# Nanobody substitutions against a cofactor biosynthesis protein

The target is a dinitrogenase iron-molybdenum cofactor biosynthesis domain-containing protein from Desulfurobacteriaceae.

Target sequence: MRIAVPVNEDNGLDSTICEHFGHAPYFAIIDVEGESINLSIFPNPAVEHAAGQIPRMLAEKGVNMIIASRMGEKAKLFFKQFGIEAVTGASGTLKDIISRITA

Starting nanobody, numbered sequentially along the chain: QVQLQESGGGLVQAGGSLRLSCAVSGILVSIVDVYWYRQAPGKQRELVAIILTNGRRLYADSAKGRFTISRDNTKNTVYLQMDNLKPEDTAVYYCNAYFGGDTYWGQGTQVTVSS

This is the structural model for those sequences.
Amino acid sequence: MRIAVPVNEDNGLDSTICEHFGHAPYFAIIDVEGESINLSIFPNPAVEHAAGQIPRMLAEKGVNMIIASRMGEKAKLFFKQFGIEAVTGASGTLKDIISRITA
Amino acid sequence: QVQLQESGGGLVQAGGSLRLSCAVSGILVSIVDVYWYRQAPGKQRELVAIILTNGRRLYADSAKGRFTISRDNTKNTVYLQMDNLKPEDTAVYYCNAYFGGDTYWGQGTQVTVSS
């Protein structure tokens, strides 16, 4: 399973969740399969906010799910069109995300 | 008030084994997520293993198949069993606890693997 999370910094698992996914300076990619975990963090390549740009980019990376704080309804529809499940209401750090996805 | 103390490091020959302990005080180990990290000289600190409150264990690629994380609630301690050690496992090993948005670090224990 490959999960994207918008984050405010590149600080490993201590990176904080960015409230505004479209303006997040970074995205974290968390891969969890069985007992394996991998984390990568990269700068958000979006130069300006264009509808569908971020969902398309994440779909091209093979993302199955995005976990974010807030997301507009138009963005949720774009993620759904790309086969990405959008989960909202997250806060805290990537450690909180790991606890949530392994519950 | 929450304190973590690592122990069990030392010098070991390649192919050998060590068991690290992370003794937790001031909080029940059963209600925190515990992480093992390591940092070799001149390198960035890297994740090794995680044990979550629900008992699920997760391993970075470098540890998978050789290291085992476990928890003993009666001793309030988390362990990292390290088998088939290699010189590249030489590092200071840190345990880290996460609870309620707060992070707690131990002081570290040195592991040195000779060839």
């Amino acid at each position: 399973m490959r999960i994207a999370v918008p984050v405010n910094e590149d600080n490993g698992l201590d990176s904080t969740i960015c409230e505004h996914f479209g303006h997040a300076p970074y995205f974290a990619i968390i891969d969890v399969e069985g007992e394996s975990i991998n984390l990568s963090i990269f700068p958000n390549p979006a130069v300006e906010h264009a509808a569908g740009q971020i969902p398309r980019m994440l779909a091209e990376k093979g993302v199955n799910m995005i976990i974010a704080s807030r997301m507009g309804e138009k963005a949720k529809l774009f993620f759904k069109q790309f086969g990405i499940e959008a989960v909202t209401g997250a806060s805290g750090t990537l450690k909180d995300i790991i606890s949530r996805i392994t519950a | 008030q929450v304190q973590l103390q690592e122990s069990g490091g030392g010098l070991v020959q390649a192919g050998g084994s060590l068991r690290l302990s992370c003794a937790v005080s001031g909080i029940l180990v059963s209600i925190v997520d515990v992480y093992w990290y390591r940092q070799a000289p001149g390198k960035q600190r890297e994740l090794v293993a995680i044990i979550l409150t629900n008992g699920r264990r997760l391993y970075a690629d470098s540890a998978k198949g050789r290291f085992t994380i476990s928890r003993d609630n009666t001793k309030n301690t988390v362990y990292l069993q390290m088998d088939n050690l290699k010189p590249e496992d030489t590092a200071v090993y840190y345990c880290n606890a996460y609870f309620g948005g707060d992070t707690y670090w131990g002081q570290g224990t040195q592991v040195t693997v000779s060839s």

Every structure and binding change here is predicted, not measured.

## Design 1: tyrosine 35 to leucine

Would this CDR1 substitution leave binding unaffected?

Prediction: No, binding drops sharply. In the parent, the starting nanobody, Tyr35 rests against the target's Leu13 and Lys95. With leucine, no reliable binding pose emerges. The smaller side chain probably cannot cover the same surface as the ring.

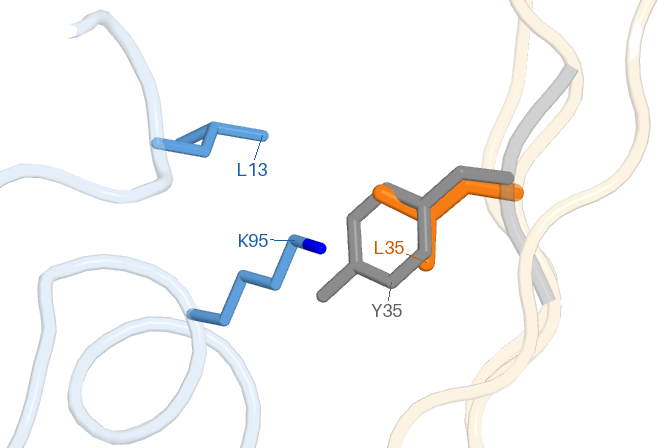
Tyrosine 35 to leucine beside target Leu13 and Lys95, with the old side chain gray, the new one orange and target residues blue. Throughout, dashed lines are the polar contacts of just the one model drawn; the text counts only contacts that most of the models share.

## Design 2: arginine 56 to tryptophan

Which way does this CDR2 substitution move binding?

Prediction: Steeply downward. Arg56 hydrogen-bonds to the backbone of target Gly34 and lies against target Thr102. Tryptophan keeps the packing but loses the bond, suggesting that bulk cannot replace arginine's long, flexible polar reach.

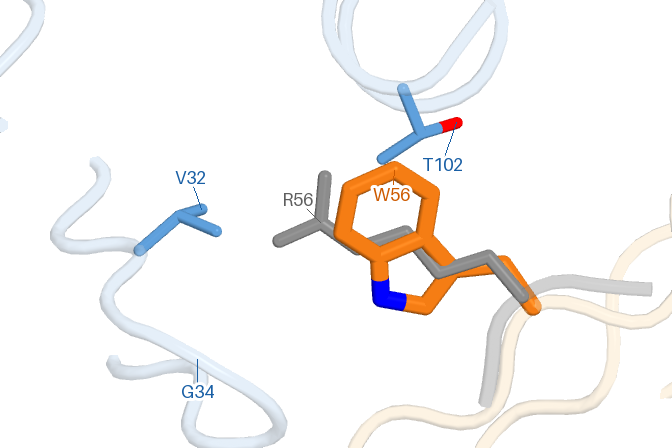
Arginine 56 to tryptophan near target Val32, Gly34 and Thr102.

## Design 3: aspartate 33 to isoleucine, leucine 52 to tyrosine, asparagine 54 to alanine, tyrosine 59 to glutamine

What do these substitutions do to affinity?

Prediction: They lower it greatly, leaving no dependable pose. In the parent, CDR1's Asp33 hydrogen-bonds to target Ser99. In CDR2, Leu52 touches target Ile98 and Thr102, Asn54 bonds to that threonine's backbone, and Tyr59 pairs backbones with target Glu35 and Ile37. Isoleucine and alanine cannot make side-chain hydrogen bonds, but no single substitution can be blamed.

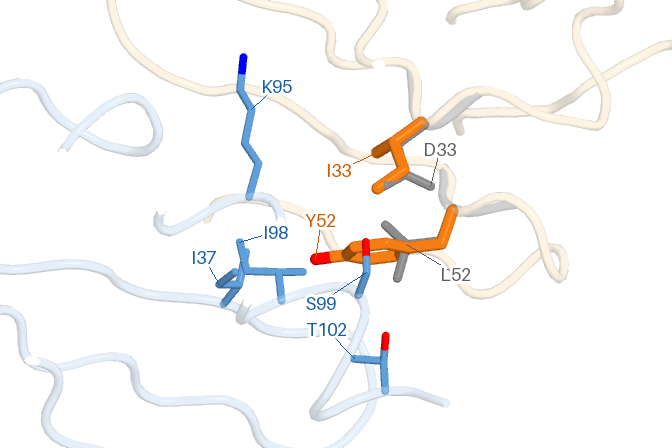
Leucine 52 to tyrosine and aspartate 33 to isoleucine, overlaid on the parent's pose near target Ile98, Ser99 and Thr102.

## Design 4: leucine 52 to phenylalanine, threonine 53 to serine, asparagine 54 to histidine

Is this CDR2 variant affinity-enhancing, affinity-reducing or neutral?

Prediction: Affinity-enhancing, and it becomes the parent. Phe52 keeps leucine's contacts with target Ile98 and Thr102 and adds Ser99. His54 trades asparagine's backbone bond for packing against target Thr102 and Ala103. Position 53 makes no lasting contact either way.

Elsewhere, binder Tyr35 gains target Ile98, and binder Leu58 gains target Val32. The two new rings plausibly cover the target's helix more fully, though the three substitutions share the credit.

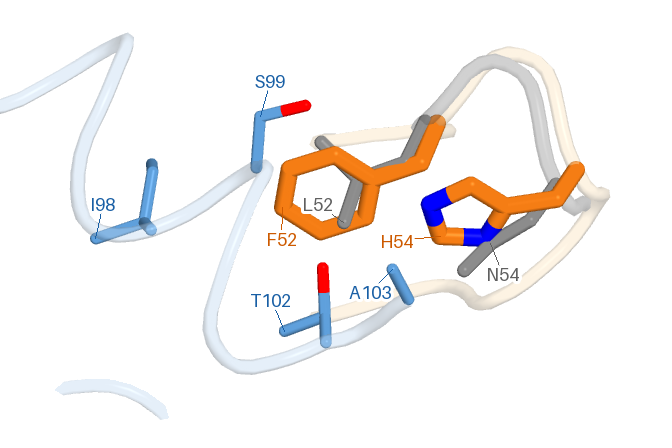
Leucine 52 to phenylalanine and asparagine 54 to histidine beside target Ile98, Ser99, Thr102 and Ala103.

## Design 5: leucine 58 to asparagine

Would binding be unchanged by this CDR2 substitution?

Prediction: No, it falls heavily, and the complex becomes uncertain. Leu58 nestles against target Val32, Glu35 and Ile37. Asparagine is similar in size but polar, likely a poor match for this largely hydrophobic patch.

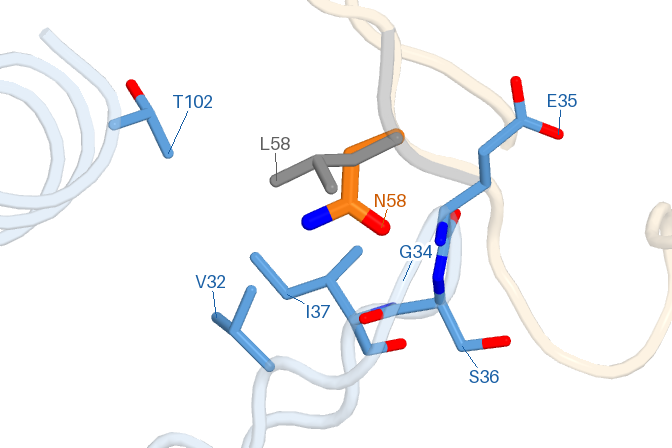
Leucine 58 to asparagine, overlaid on the parent's pose near target Val32, Glu35 and Ile37.

## Design 6: arginine 56 to asparagine, leucine 58 to histidine, tyrosine 98 to histidine

In which direction does binding shift?

Prediction: Far downward, with no trustworthy pose. Asparagine may be too short for Arg56's bond to target Gly34, and histidine brings polarity to Leu58's patch. In CDR3, Tyr98 hydrogen-bonds to target Thr93 and Asp96 and leans on Lys95 and Asp96, an arrangement a smaller ring may not reproduce. Any of the three could be responsible.

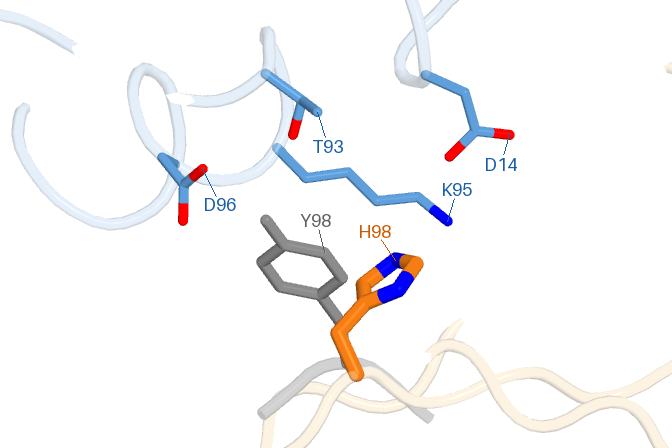
Tyrosine 98 to histidine, overlaid on the parent's pose near target Thr93, Lys95 and Asp96.

## Design 7: tyrosine 35 to arginine, isoleucine 50 to leucine, arginine 57 to threonine, leucine 58 to phenylalanine

How does affinity respond to this set?

Prediction: It is much lower, and no convincing complex forms. CDR2's Ile50 only grazes target Ile37 and Ile98, as Arg57 does target Glu35. The other two substitutions are likelier culprits: arginine puts a positive charge near target Lys95, and phenylalanine may crowd the space Leu58 fills.

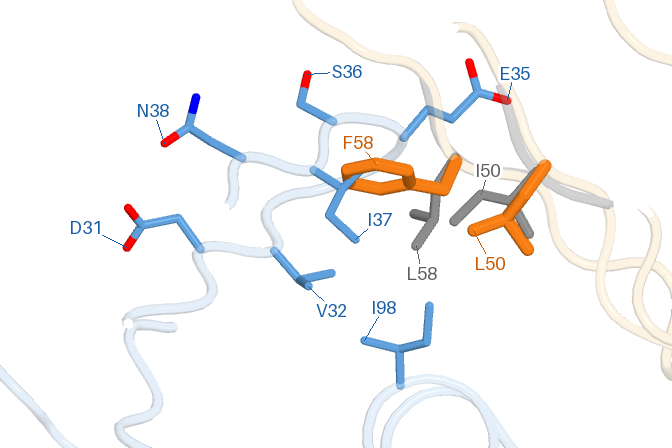
Leucine 58 to phenylalanine and isoleucine 50 to leucine, overlaid on the parent's pose near target Val32, Ile37 and Ile98.

## Design 8: histidine 54 to aspartate, arginine 57 to lysine, tyrosine 98 to leucine, threonine 103 to serine

Does this variant enhance affinity, reduce it or neither?

Prediction: It reduces it severely, and the pose is unresolved. Binder Arg57 and Thr103 make only marginal contacts in the parent. The loss more plausibly comes from removing His54's ring from the target's helix end, or the Tyr98 hydrogen bonds that leucine cannot supply.

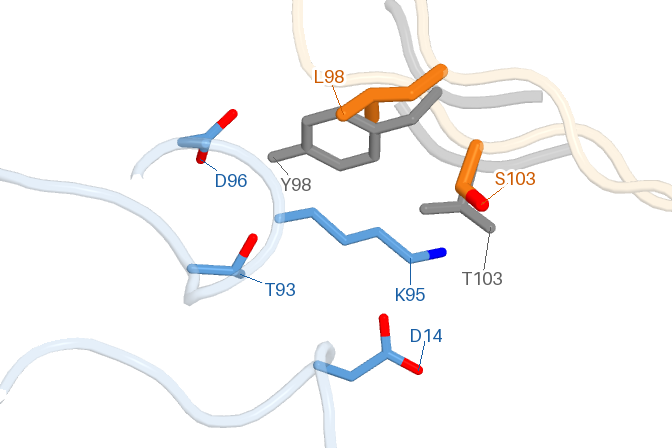
Tyrosine 98 to leucine and threonine 103 to serine near target Asp14, Thr93, Lys95 and Asp96.

## Design 9: leucine 58 to phenylalanine, tyrosine 59 to arginine, asparagine 96 to serine, tyrosine 98 to glycine

Would these substitutions leave binding as it is?

Prediction: No, it drops sharply, without a credible pose. Binder Leu58 and Tyr59 both meet the target around Glu35, while CDR3's Asn96 hydrogen-bonds to target Lys95. Serine shortens that reach, and glycine removes Tyr98's side chain entirely. With two regions disturbed, the cause cannot be isolated.

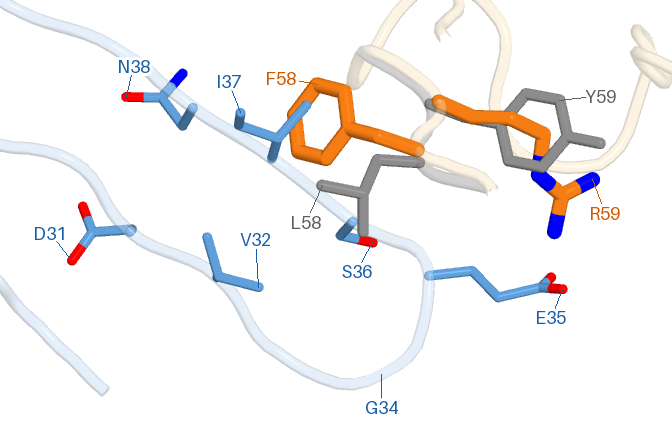
Leucine 58 to phenylalanine and tyrosine 59 to arginine, overlaid on the parent's pose near target Val32, Glu35 and Ile37.

## Design 10: threonine 103 to asparagine

Which way does binding go with this CDR3 substitution?

Prediction: Upward, making this the new parent. Thr103 only brushes target Asp14 and Lys95, whereas Asn103 hydrogen-bonds to both. Its amide reaches farther and can both donate and accept hydrogen bonds, which likely suits this oppositely charged pair.

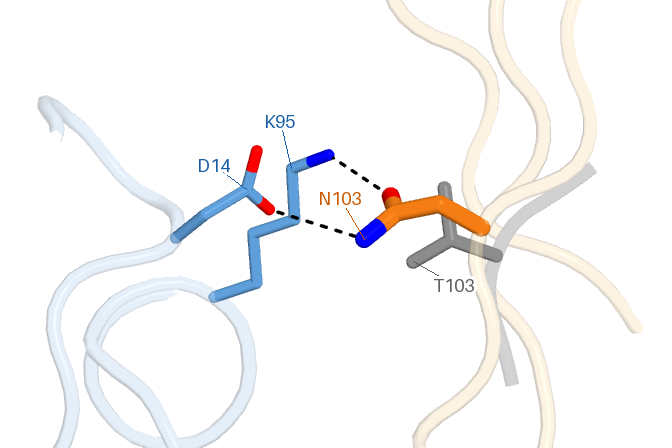
Threonine 103 to asparagine beside target Asp14 and Lys95.

## Design 11: phenylalanine 99 to leucine

What does this CDR3 substitution do to affinity?

Prediction: It leaves it about the same, and the parent keeps Phe99. Neither side chain touches the target consistently, so there is probably little to gain or lose in the swap.

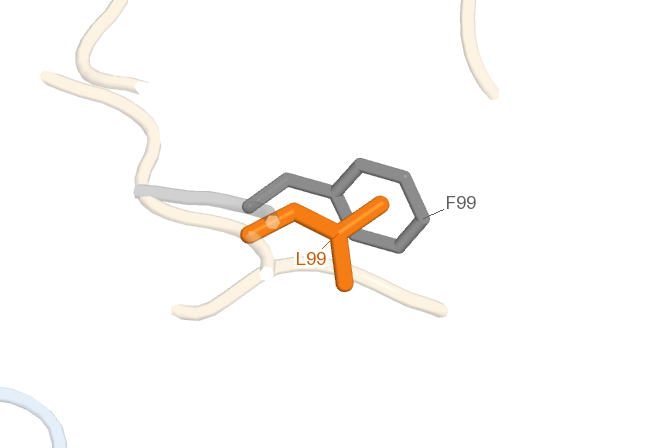
Phenylalanine 99 to leucine, with no target residue near enough to draw.

## Design 12: valine 29 to isoleucine, valine 32 to alanine, valine 34 to methionine, glycine 100 to arginine

Is this variant affinity-enhancing, affinity-reducing or neutral?

Prediction: Affinity-enhancing, and all four substitutions pass into the parent. The three CDR1 positions and CDR3's position 100 lack persistent target contact before and after, so contacts do not explain the gain. An effect on loop shape is possible.

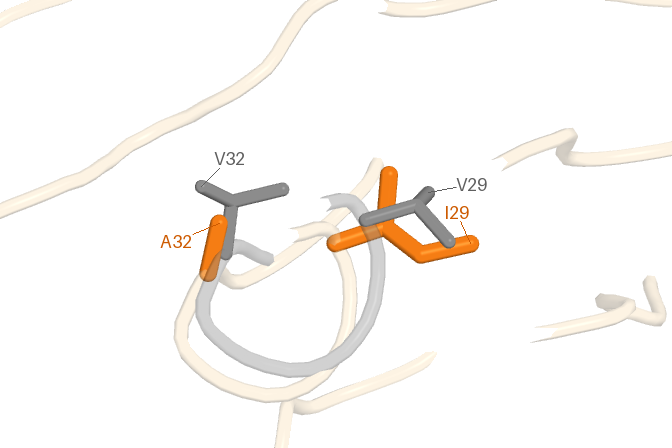
Valine 29 to isoleucine and valine 32 to alanine, with no target residue within drawing range.

## Design 13: tyrosine 35 to arginine, arginine 56 to threonine, asparagine 96 to aspartate, tyrosine 98 to glutamate

Is binding indifferent to these substitutions?

Prediction: No, it declines steeply, and no reliable pose remains. Both tyrosine rings leave target Lys95, and threonine likely falls short of target Gly34. The new acids might attract that lysine, but they could also be repelled by the target's neighboring Asp96. These effects cannot be separated.

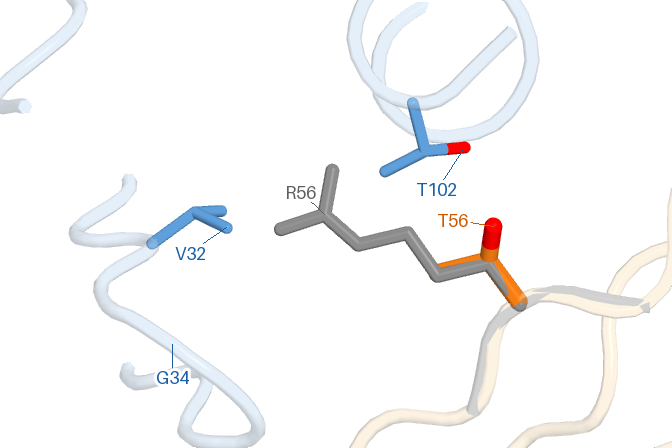
Arginine 56 to threonine, overlaid on the parent's pose near target Val32, Gly34 and Thr102.

## Design 14: tyrosine 59 to threonine

In which direction does this CDR2 substitution take binding?

Prediction: Downward. The backbone hydrogen bonds to target Glu35 and Ile37 survive, but the packing against Glu35 disappears. The framework's Lys64 also loses its bond to target Ser36. The ring therefore seems to support this edge of the interface beyond what the backbone provides.

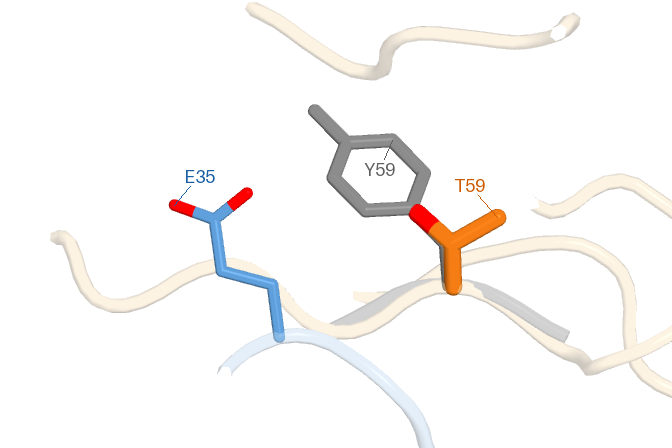
Tyrosine 59 to threonine beside target Glu35.

## Design 15: aspartate 33 to glutamate, leucine 58 to valine, asparagine 96 to glycine, tyrosine 98 to tryptophan

What happens to affinity with this combination?

Prediction: It falls a long way, and the binder's placement is uncertain. Three substitutions preserve chemical character but change size, perhaps upsetting the fit at target Ser99, Ile37 and Asp96. Glycine also removes the side chain that bonds to target Lys95. Their individual costs are unknown.

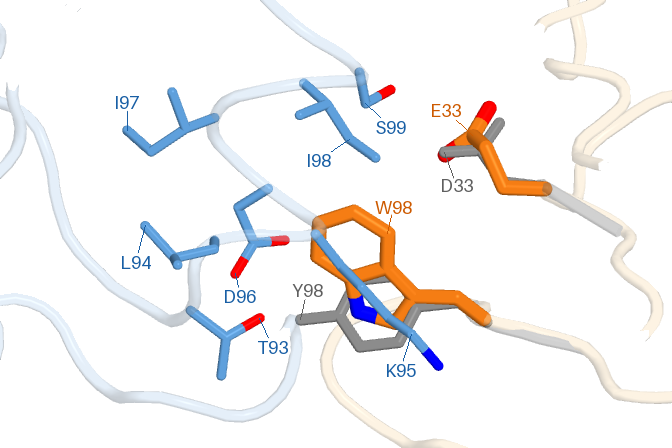
Tyrosine 98 to tryptophan and aspartate 33 to glutamate, overlaid on the parent's pose near target Thr93, Lys95, Asp96 and Ser99.

## Design 16: aspartate 33 to glutamine, tyrosine 35 to glutamine, histidine 54 to leucine

Would you class this variant as enhancing, reducing or neutral?

Prediction: Strongly affinity-reducing. Gln33 merely skims the target, losing aspartate's bond to Ser99. Gln35 retains target Lys95 but gives up Leu13 and Ile98. His54, which in this parent hydrogen-bonds to target Thr102 as well as packing there, gives way to a leucine with no stable contact. Binder Leu58 also loses target Val32, suggesting a broadly loosened interface.

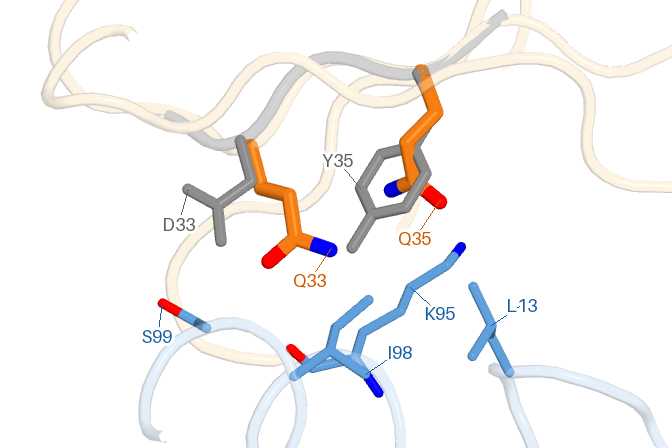
Tyrosine 35 to glutamine and aspartate 33 to glutamine near target Leu13, Lys95, Ile98 and Ser99.

## The final design

Design 12 is the best overall, carrying the substitutions from designs 4 and 10 alongside its own. It has a confidently modelled interface and is predicted to bind far better than the starting nanobody.

Final sequence: QVQLQESGGGLVQAGGSLRLSCAVSGILISIADMYWYRQAPGKQRELVAIIFSHGRRLYADSAKGRFTISRDNTKNTVYLQMDNLKPEDTAVYYCNAYFRGDNYWGQGTQVTVSS

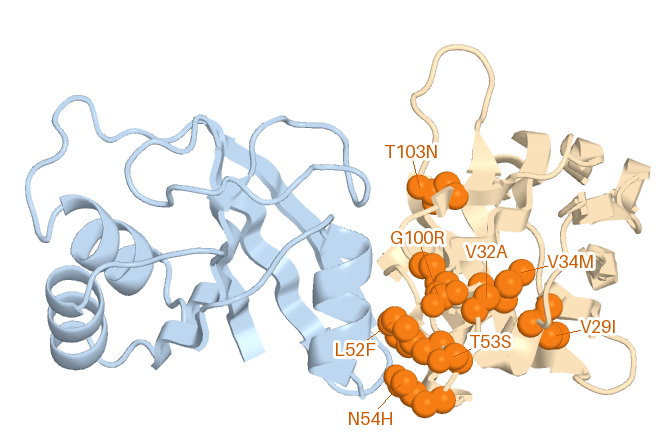
The final complex, with the target pale blue, the binder pale orange and side chains that differ from the start as orange spheres.

## What this target wants from a binder

Along the target's helix from Lys95 to Thr102, the predictions favor rings bordered by polar groups. Binder Tyr35, Phe52, His54 and Tyr98 supply the rings, while Asp33 and Asn96 add hydrogen bonds. Asn103, bridging target Asp14 and Lys95, is the one gain traced to a single substitution.

From target Val32 to Ile37, they favor a long hydrogen-bond donor at binder position 56, leucine's hydrophobic shape at 58, and tyrosine's ring and backbone pairing at 59. Binder Leu47, Ile50 and Lys64 add contacts with target Leu13, Ile37 and Ser36, respectively.

The predictions argue against shrinking Tyr35 or Tyr59, trading Arg56 for an aromatic, or making position 58 polar. Replacing Asp33, Asn96 or Tyr98 also looks risky, although those positions change only in combination with others.